The helical surface of this YseE family type III secretion system protein, from Candidatus Regiella insecticola, poses a mixed chemical problem. Acidic side chains, lysines and glutamines lie among leucines and alanines, so a binder has to cover nonpolar surface while leaving charged and polar groups either paired or in contact with water. The binder here is an antibody Fv.

Target sequence: MQRITELENCIKYDHEQTQAKLDELAEALIQLKKMTSIPEKPEIQKQFLQLTEAVLSAQKIIETLACRYQKKGGY

Starting heavy and light sequences: VH: QVQLVQSGAEVKKPGSSVKVSCKASGYNITDHALNWVRQAPGQGLEWMGRIFSKYGTIDYNGKFKGRVTITADKSTSTAYMELSSLRSEDTAVYYCARLFSYYSKEGYWGQGTLVTVSS VL: DIVMTQTPLSLPVTPGEPASISCRSSKSLDDIFNPNSLYWYLQKPGQSPQLLIYQVSNRASGVPDRFSGSGSGTDFTLKISRVEAEDVGVYYCAQYLVVPWTFGGGTKVEIK

This is the structural model for those sequences.
Amino acid sequence: MQRITELENCIKYDHEQTQAKLDELAEALIQLKKMTSIPEKPEIQKQFLQLTEAVLSAQKIIETLACRYQKKGGY
Amino acid sequence: QVQLVQSGAEVKKPGSSVKVSCKASGYNITDHALNWVRQAPGQGLEWMGRIFSKYGTIDYNGKFKGRVTITADKSTSTAYMELSSLRSEDTAVYYCARLFSYYSKEGYWGQGTLVTVSS
Amino acid sequence: DIVMTQTPLSLPVTPGEPASISCRSSKSLDDIFNPNSLYWYLQKPGQSPQLLIYQVSNRASGVPDRFSGSGSGTDFTLKISRVEAEDVGVYYCAQYLVVPWTFGGGTKVEIK
């Protein structure tokens, strides 16, 4: 018997929480965009850009899974 | 059912303040960004600011030079926008909105609140 | 601040004819990490705005497929393949890449 991850269970069964998590990731992107627009040391700037990439990837994964489990077509 | 219901129209004198309320239903107001957008008569849309109260993040349009205060009250599921030092140019319809919902692919807007500033 | 410029300001159309609305941003909206921060809204007479297109080209829930969005960089277009009477109103583009959020000046679509 295979176990479903906590994230997959949330996406399948808790639509309100899934929406809340997507909006949390969207808020993180807004804050990261502000930080990458401020002059910083190159090492710190690189870390903010890497975090931005990670947040975008997480958002895309959640959107893709939500679309599949809700049987909504994406564009 | 996401719904945003705003307080009624107001008539104000120059130099006073106005506080518009936006009652949210069908979701937890702290889990989503709520924006305020105004529209002067016959004019376009102007973004005033936003709040994501779960993390205490608030952004304002600098055009208003600190005249705008945006708050939210989780216990009443209500957000507020207060505009101080009112001028005749502040006459507008004021909207609260969730501009884009990533899950539902929808936008949600209040019905608007007309604020008239006249002497 | 990113200025959003819409053309035309007024667009009279005959029902059944296509319509096209241009939105130009003062800075590129091509961001490596958030490349699609351009949105379209319709405000029908006497109503609040409603979302039509999200992230350049995707129709919002319940929006008919006669609406399509396209573009990149600084140049974006909303097309209505066959205008219907219910499509009258003011169309706004918006950018959500850089705070403050900014809207275009609007394009009033009306029936001739």

All structures and outcomes described here are computed, with each design judged at its predicted interface, and none is measured. Numbering runs sequentially along each chain and follows no antibody scheme. Binder residues are marked heavy or light, and all others belong to the target. Each trial starts from the incumbent, the best design so far, and is compared with it.

## Trial 1: heavy 98

The change is R to I at position 98 of the heavy chain, at the base of CDR-H3, where the arginine only grazes target Q19 and D23. The modelled interface deteriorates, and the change is dropped. The variant has no reliably predicted binding position, so contacts cannot explain the loss. The arginine may support the loop or complement the nearby acidic surface.

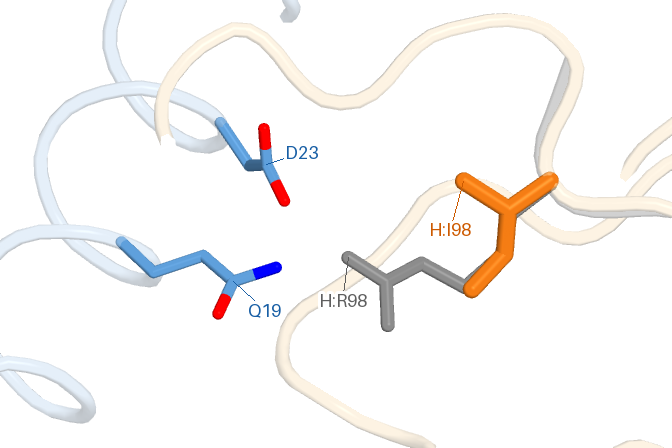
R to I at heavy position 98 is shown with target Q19 and D23, the old side chain in gray, the new one in orange and target residues in blue. In every panel, a dashed line is a polar contact in that particular model; the text goes by what most predictions agree on, which may be fewer bonds.

## Trial 2: heavy 104

Heavy S104, in CDR-H3, lightly brushes target Q19. With S to I at position 104, the modelled interface is essentially unchanged, and serine stays. Isoleucine makes the same marginal contact, so its extra bulk apparently finds little to cover.

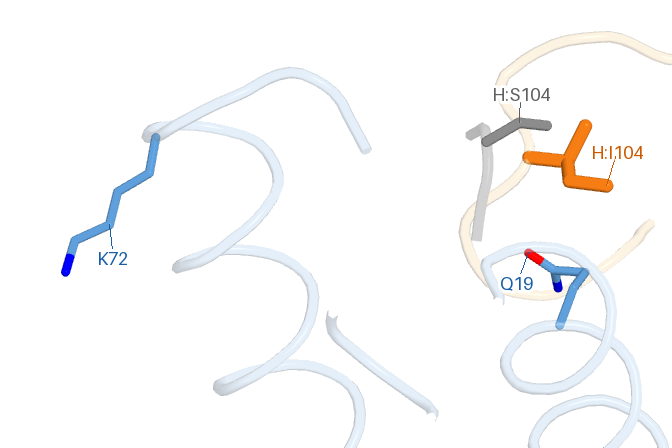
S to I at heavy position 104 is shown with target Q19 and K72.

## Trial 3: light 58

This trial makes N to T at position 58 of the light chain, a CDR-L2 site with no consistent target contact. The modelled interface holds level, and the incumbent stands. Threonine also makes no lasting contact, which probably explains the indifference.

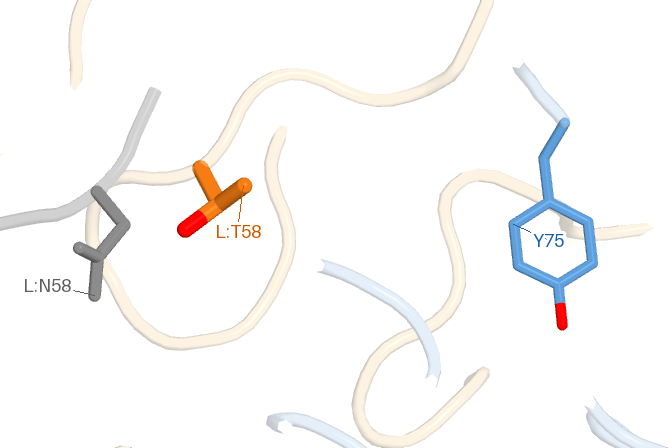
N to T at light position 58 is shown with target Y75.

## Trial 4: heavy 103

Heavy Y103, in CDR-H3, lies against target H15, T18, Q19, L22 and A66 and hydrogen bonds to Q70. Y to F at position 103 leaves the modelled interface about as it was and is not adopted.

Phenylalanine keeps the same packing partners, lacks the bond to Q70 and forms a backbone hydrogen bond with Q19. Elsewhere, light L97 loses its packing against target K33. The tyrosine hydroxyl seems dispensable as long as the ring covers this patch.

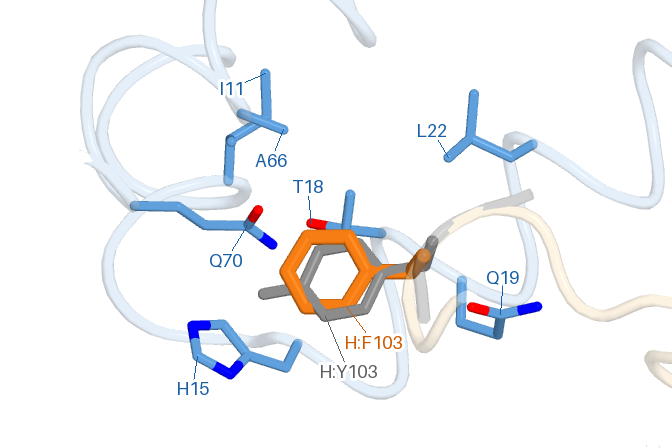
Y to F at heavy position 103 is shown with target H15, T18, Q19, L22, A66 and Q70.

## Trial 5: heavy 59 and 102, light 99

The heavy chain takes D to N at position 59 and Y to V at position 102, and the light chain takes V to F at position 99. Heavy D59 in CDR-H2 forms a salt bridge with target K34, heavy Y102 in CDR-H3 rests on L22, A26 and Q59, and light V99 in CDR-L3 skims I30 and K34.

Together the changes make the modelled interface deteriorate, and none is kept. No dependable arrangement of the complex emerges. Lost charge pairing, reduced coverage of L22 and crowding near I30 are all plausible causes, but they cannot be separated.

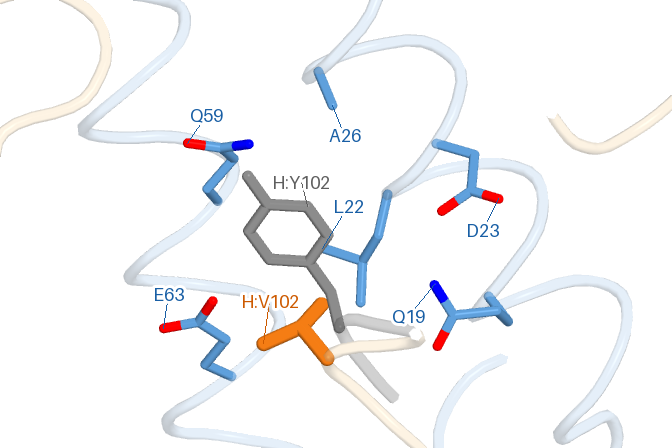
Y to V at heavy position 102 is shown with target Q19, L22, D23, A26, Q59 and E63.

## Trial 6: heavy 32, 52 and 98

The changes, all in the heavy chain, are H to N at position 32, F to H at position 52 and R to H at position 98. Heavy H32 in CDR-H1 packs against target Q19 and D23 and hydrogen bonds to D23. Heavy F52 in CDR-H2 covers D23, E24 and E27, while heavy R98 just reaches Q19 and D23.

The modelled interface deteriorates sharply, and the incumbent remains. The variant cannot be placed with confidence. Shortening the side chains at heavy 32 and 98 while making heavy 52 more polar may disrupt the fit around D23, though no single change can be blamed.

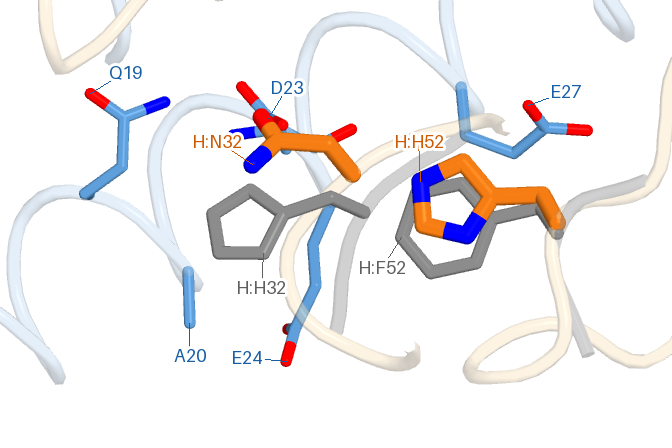
F to H at heavy position 52 and H to N at heavy position 32 are shown with target Q19, A20, D23, E24 and E27, with the variant laid onto the earlier design's pose.

## Trial 7: heavy 52, light 33 and 58

F to W at position 52 of the heavy chain accompanies F to L at position 33 and N to M at position 58 of the light chain. Heavy F52 lies over target D23, E24 and E27. Light F33 in CDR-L1 contacts L49, T52, E53 and L56, and light N58 has no regular partner. The modelled interface deteriorates, so the set is discarded.

Heavy W52 keeps the same partners and light M58 stays unengaged, but light L33 now packs only against K33 and T52. Heavy Y27 gains packing with E16 and heavy H32 with A20, and heavy D31 bonds to Q17, while heavy T57 loses its hydrogen bond to E27. That lost bond or the reduced coverage from light position 33 could account for the result, but neither is isolated.

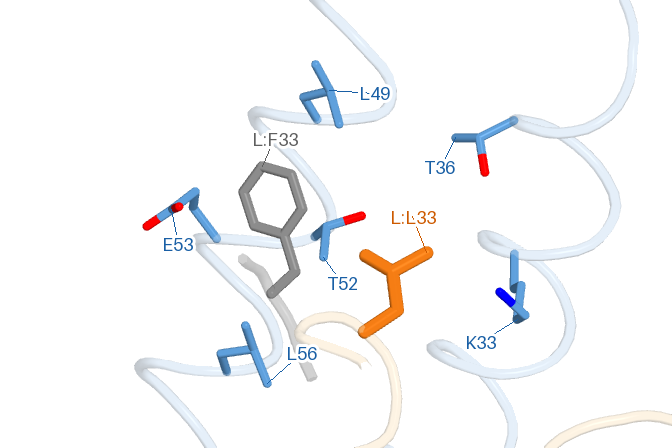
F to L at light position 33 is shown with target K33, T36, L49, T52, E53 and L56.

## Trial 8: heavy 28, 33 and 55

The heavy chain receives N to F at position 28, A to S at position 33 and Y to K at position 55. In CDR-H1, heavy N28 grazes target E16 and heavy A33 makes no persistent contact. In CDR-H2, heavy Y55 packs against E24 and hydrogen bonds to it.

A large deterioration of the modelled interface follows, and all three changes are dropped. Lysine might seem a natural partner for E24, yet no trustworthy pose results. A flexible chain may be a poor substitute for a flat ring, although the CDR-H1 changes could equally be responsible.

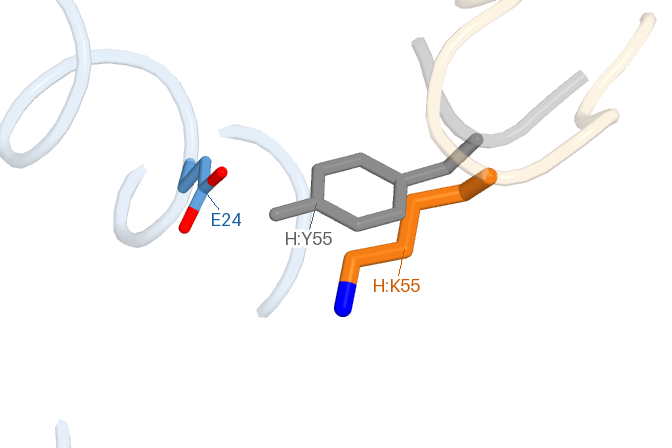
Y to K at heavy position 55 is shown with target E24.

## Trial 9: heavy 103

Y to H at position 103 replaces the heavy chain ring that covers target H15, T18, Q19, L22 and A66 and bonds to Q70. The modelled interface deteriorates severely, and tyrosine is retained. The prediction is too uncertain to assign new contacts. Since phenylalanine is tolerated here, the likely fault is that histidine is too polar for the patch around L22 and A66.

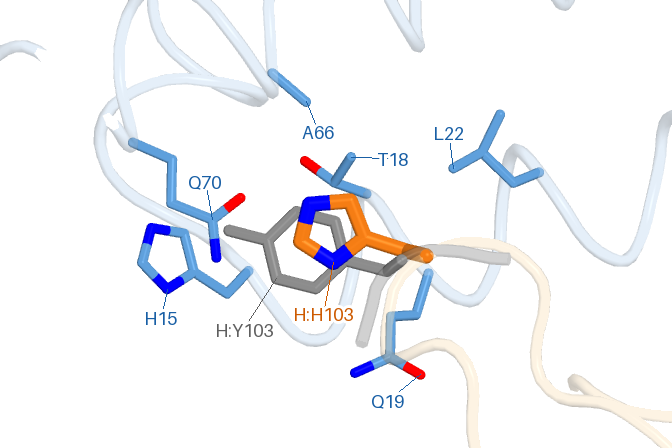
Y to H at heavy position 103 is shown with target H15, T18, Q19, L22, A66 and Q70.

## Trial 10: heavy 55

Y to F at position 55 removes the hydroxyl from the heavy chain ring that packs against and hydrogen bonds to target E24. The modelled interface improves, and this variant becomes the incumbent.

Heavy F55 gives up the hydrogen bond but lies against both E24 and E27. Heavy R98 gains a salt bridge with E16, heavy H32 reaches A20 and light F33 reaches T36, while heavy F52 loses its packing with E24. Glutamate has a nonpolar stem beneath its charge, and covering those stems may matter more than the lost bond. The more distant gains suggest that the binder also settles a little differently.

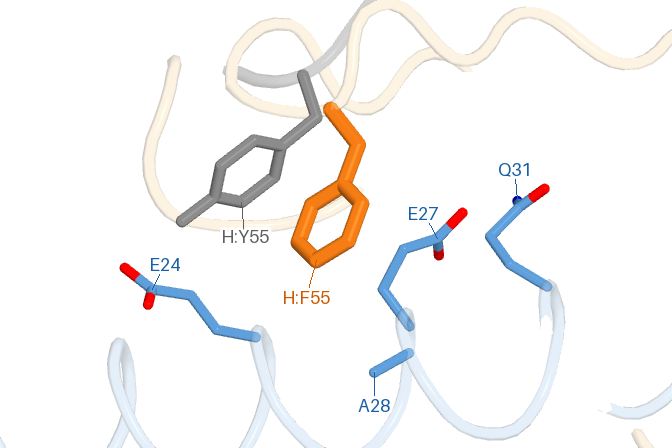
Y to F at heavy position 55 is shown with target E24, E27, A28 and Q31.

## Trial 11: heavy 102

In the incumbent, heavy Y102 packs against target L22, Q59 and E63. With Y to F at position 102, the modelled interface improves, and the change is carried forward.

Heavy F102 contacts L22, E63, A66 and C67 and makes a backbone hydrogen bond with Q19. Its neighbour, heavy Y103, leaves E63 and regains the packing with H15, T18 and Q19 seen in the starting design, while heavy S101 loses a hydrogen bond to D23. Without a hydroxyl to satisfy, the ring probably sits more easily among the largely nonpolar L22, A66 and C67.

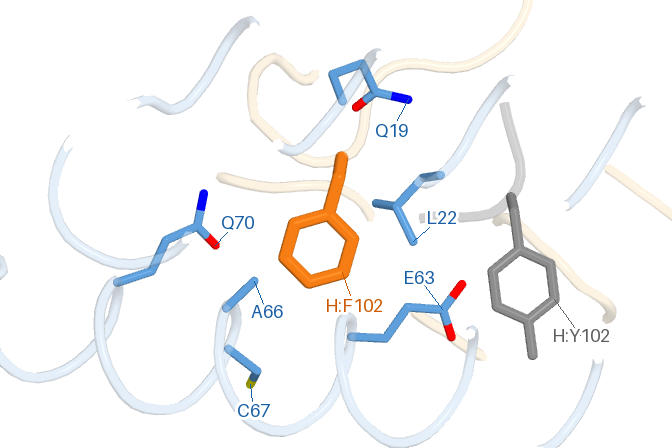
Y to F at heavy position 102 is shown with target Q19, L22, E63, A66 and C67, with the old binder laid onto the new pose.

## Trial 12: heavy 104

S to I at position 104 of the heavy chain is now made in a background where the serine has no consistent target contact. Here the modelled interface deteriorates, and serine stays.

Heavy I104 forms a backbone hydrogen bond with target Q19, and heavy Y103 gains packing with L22, so the contacts do not explain the loss. The comparison with trial 2 shows that a neutral change can become costly once other residues have changed.

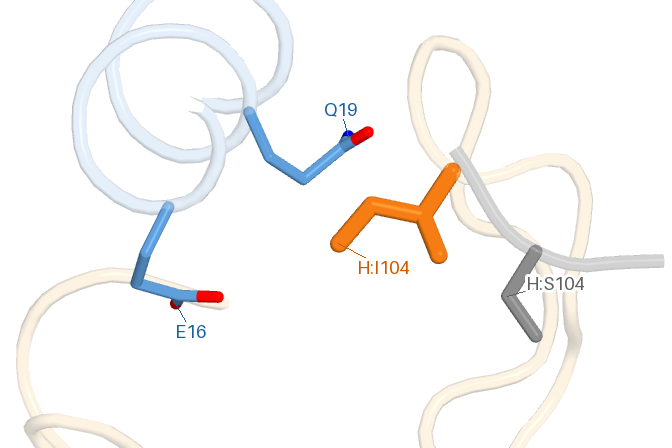
S to I at heavy position 104 is shown with target E16 and Q19.

## Trial 13: heavy 103

The change is Y to R at position 103 of the heavy chain, where tyrosine now rests on target H15, T18, Q19 and Q70. The modelled interface deteriorates, leaving the incumbent in place.

Arginine instead packs against E63 and forms a salt bridge with it, and heavy F102 gains contact with A26. The new charge pair apparently fails to compensate for leaving the patch around T18 and Q19.

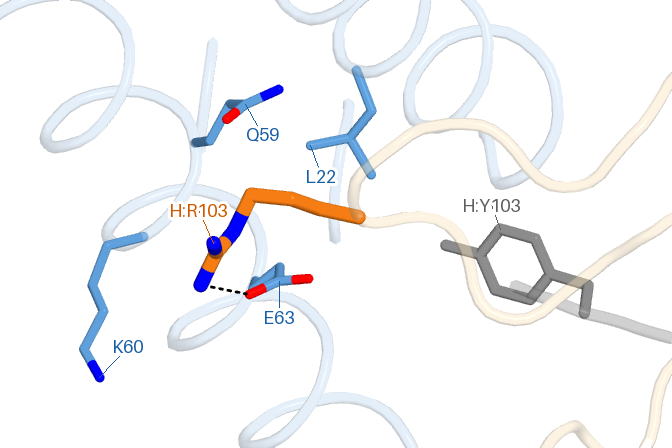
Y to R at heavy position 103 is shown with target L22, Q59, K60 and E63, with the old binder laid onto the new pose.

## Trial 14: heavy 103, light 33 and 97

Y to I at position 103 of the heavy chain comes with F to W at position 33 and L to F at position 97 of the light chain. Heavy Y103 contacts target H15, T18, Q19 and Q70. Light F33 covers L32, K33, T36, L49 and T52, and light L97 in CDR-L3 only brushes K33. The modelled interface improves, and all three changes enter the incumbent.

Heavy I103 packs against H15, T18, Q19 and L22, with backbone hydrogen bonds to Q19 and Q70. Light W33 lies on K33, T36 and T52 and hydrogen bonds to T52, while light F97 makes a backbone hydrogen bond with K33. Heavy S101 gains packing with Q19, and heavy H32 loses packing with D23. Isoleucine plausibly preserves nonpolar coverage, and tryptophan offers a hydrogen bond donor within a broad ring, but the credit belongs to the combination.

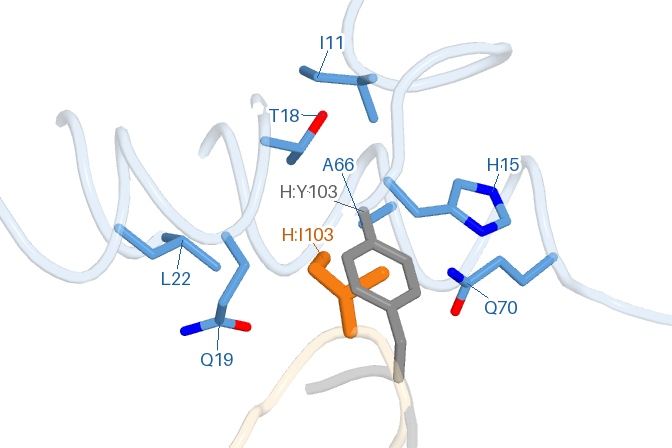
Y to I at heavy position 103 is shown with target H15, T18, Q19, L22, A66 and Q70.

## Trial 15: heavy 26

Heavy G26, in CDR-H1, has only glancing contact with target E16. G to A at position 26 makes no appreciable difference to the modelled interface and is not retained.

Alanine is just as marginal against E16. Heavy T57 gains packing with Q31 and light N34 bonds to K33, while heavy D31 loses A20. The added methyl group is probably too peripheral to matter.

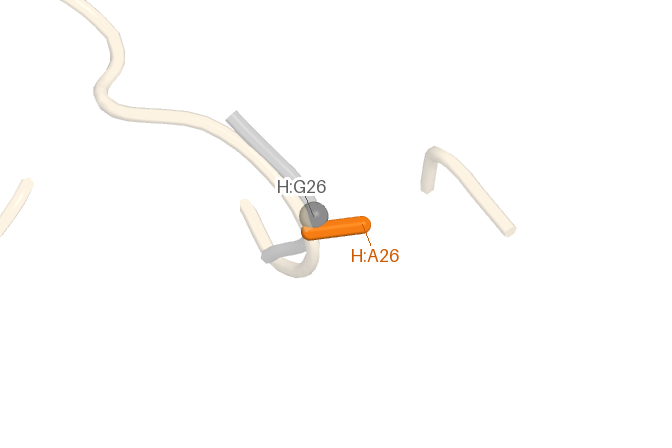
G to A at heavy position 26 is shown, with no target residue close enough to be drawn.

## Trial 16: heavy 59

Heavy D59, initially in a salt bridge with target K34, only skims that lysine in the incumbent. After D to M at position 59, the modelled interface deteriorates greatly, and aspartate is kept.

The binder shifts on the target, bringing heavy M59 against Q19 and A20 and heavy F102 against L25. Heavy S101 loses its packing and hydrogen bond with Q19, and heavy F102 loses its backbone bond there. Despite its faint contact, the aspartate may help orient the binder through its charge, or methionine may favor a competing placement.

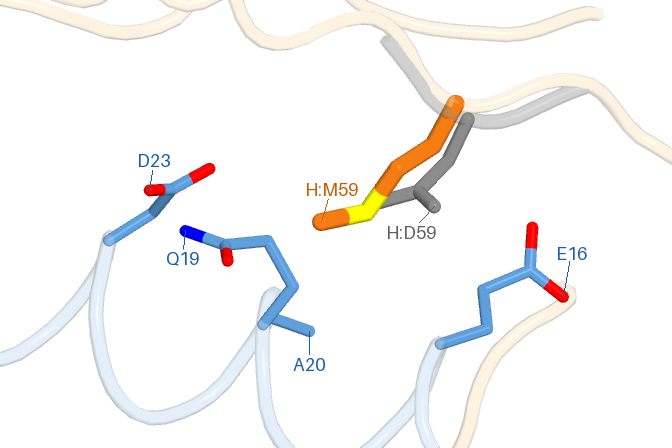
D to M at heavy position 59 is shown with target E16, Q19, A20 and D23, with the old binder laid onto the new pose.

## Trial 17: heavy 57

T to S at position 57 removes a methyl group from a heavy CDR-H2 residue that packs against and hydrogen bonds to target E27. The modelled interface stays much the same, and the incumbent stands. Serine keeps the bond and loses the packing, which suggests that the methyl contributes little.

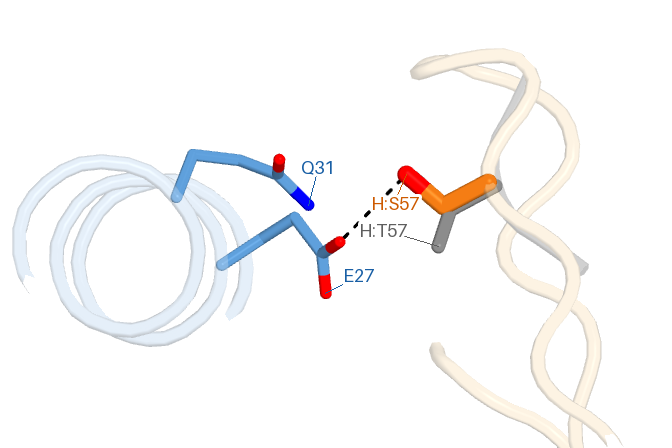
T to S at heavy position 57 is shown with target E27 and Q31.

## The resulting design and what the target favors

The best design overall is that of trial 14. Its heavy chain carries Y to F at positions 55 and 102 and Y to I at position 103, and its light chain carries F to W at position 33 and L to F at position 97. The modelled interface improves greatly over the start, although it is predicted with only moderate confidence.

Final heavy and light sequences: VH: QVQLVQSGAEVKKPGSSVKVSCKASGYNITDHALNWVRQAPGQGLEWMGRIFSKFGTIDYNGKFKGRVTITADKSTSTAYMELSSLRSEDTAVYYCARLFSFISKEGYWGQGTLVTVSS VL: DIVMTQTPLSLPVTPGEPASISCRSSKSLDDIWNPNSLYWYLQKPGQSPQLLIYQVSNRASGVPDRFSGSGSGTDFTLKISRVEAEDVGVYYCAQYFVVPWTFGGGTKVEIK

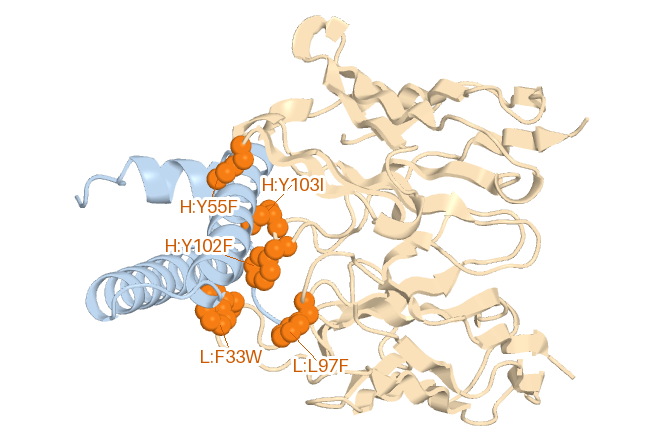
The whole final complex is shown with the target in pale blue, the binder in pale orange and the side chains that differ from the start as orange spheres.

The predictions favor nonpolar side chains in CDR-H3 over target L22 and its neighbours, with hydrogen bonds to Q19 supplied by the backbone and heavy S101. Phenylalanine is preferred to tyrosine at heavy 102. Heavy 103 accepts tyrosine, phenylalanine or, in combination with light chain changes, isoleucine.

Along the target's acidic stretch, they favor phenylalanines at heavy 52 and 55 for packing, surrounded by polar partners: heavy R98 for E16, heavy H32 for E16 and D23, heavy K54 for E24, and heavy R50 and a small hydroxyl side chain at heavy 57 for E27. Light D31 pairs with target K33, and light W101 covers I30. Light W33 and light F97 also engage the region around K33, though their individual value is untested.

The predictions argue against histidine or arginine at heavy 103, isoleucine at heavy 104 in the later background, and replacing the charges at heavy 59 and 98 with the nonpolar residues tried, even where those charges make little direct contact. They do not favor a new salt bridge gained at the expense of established packing, as seen at heavy 103.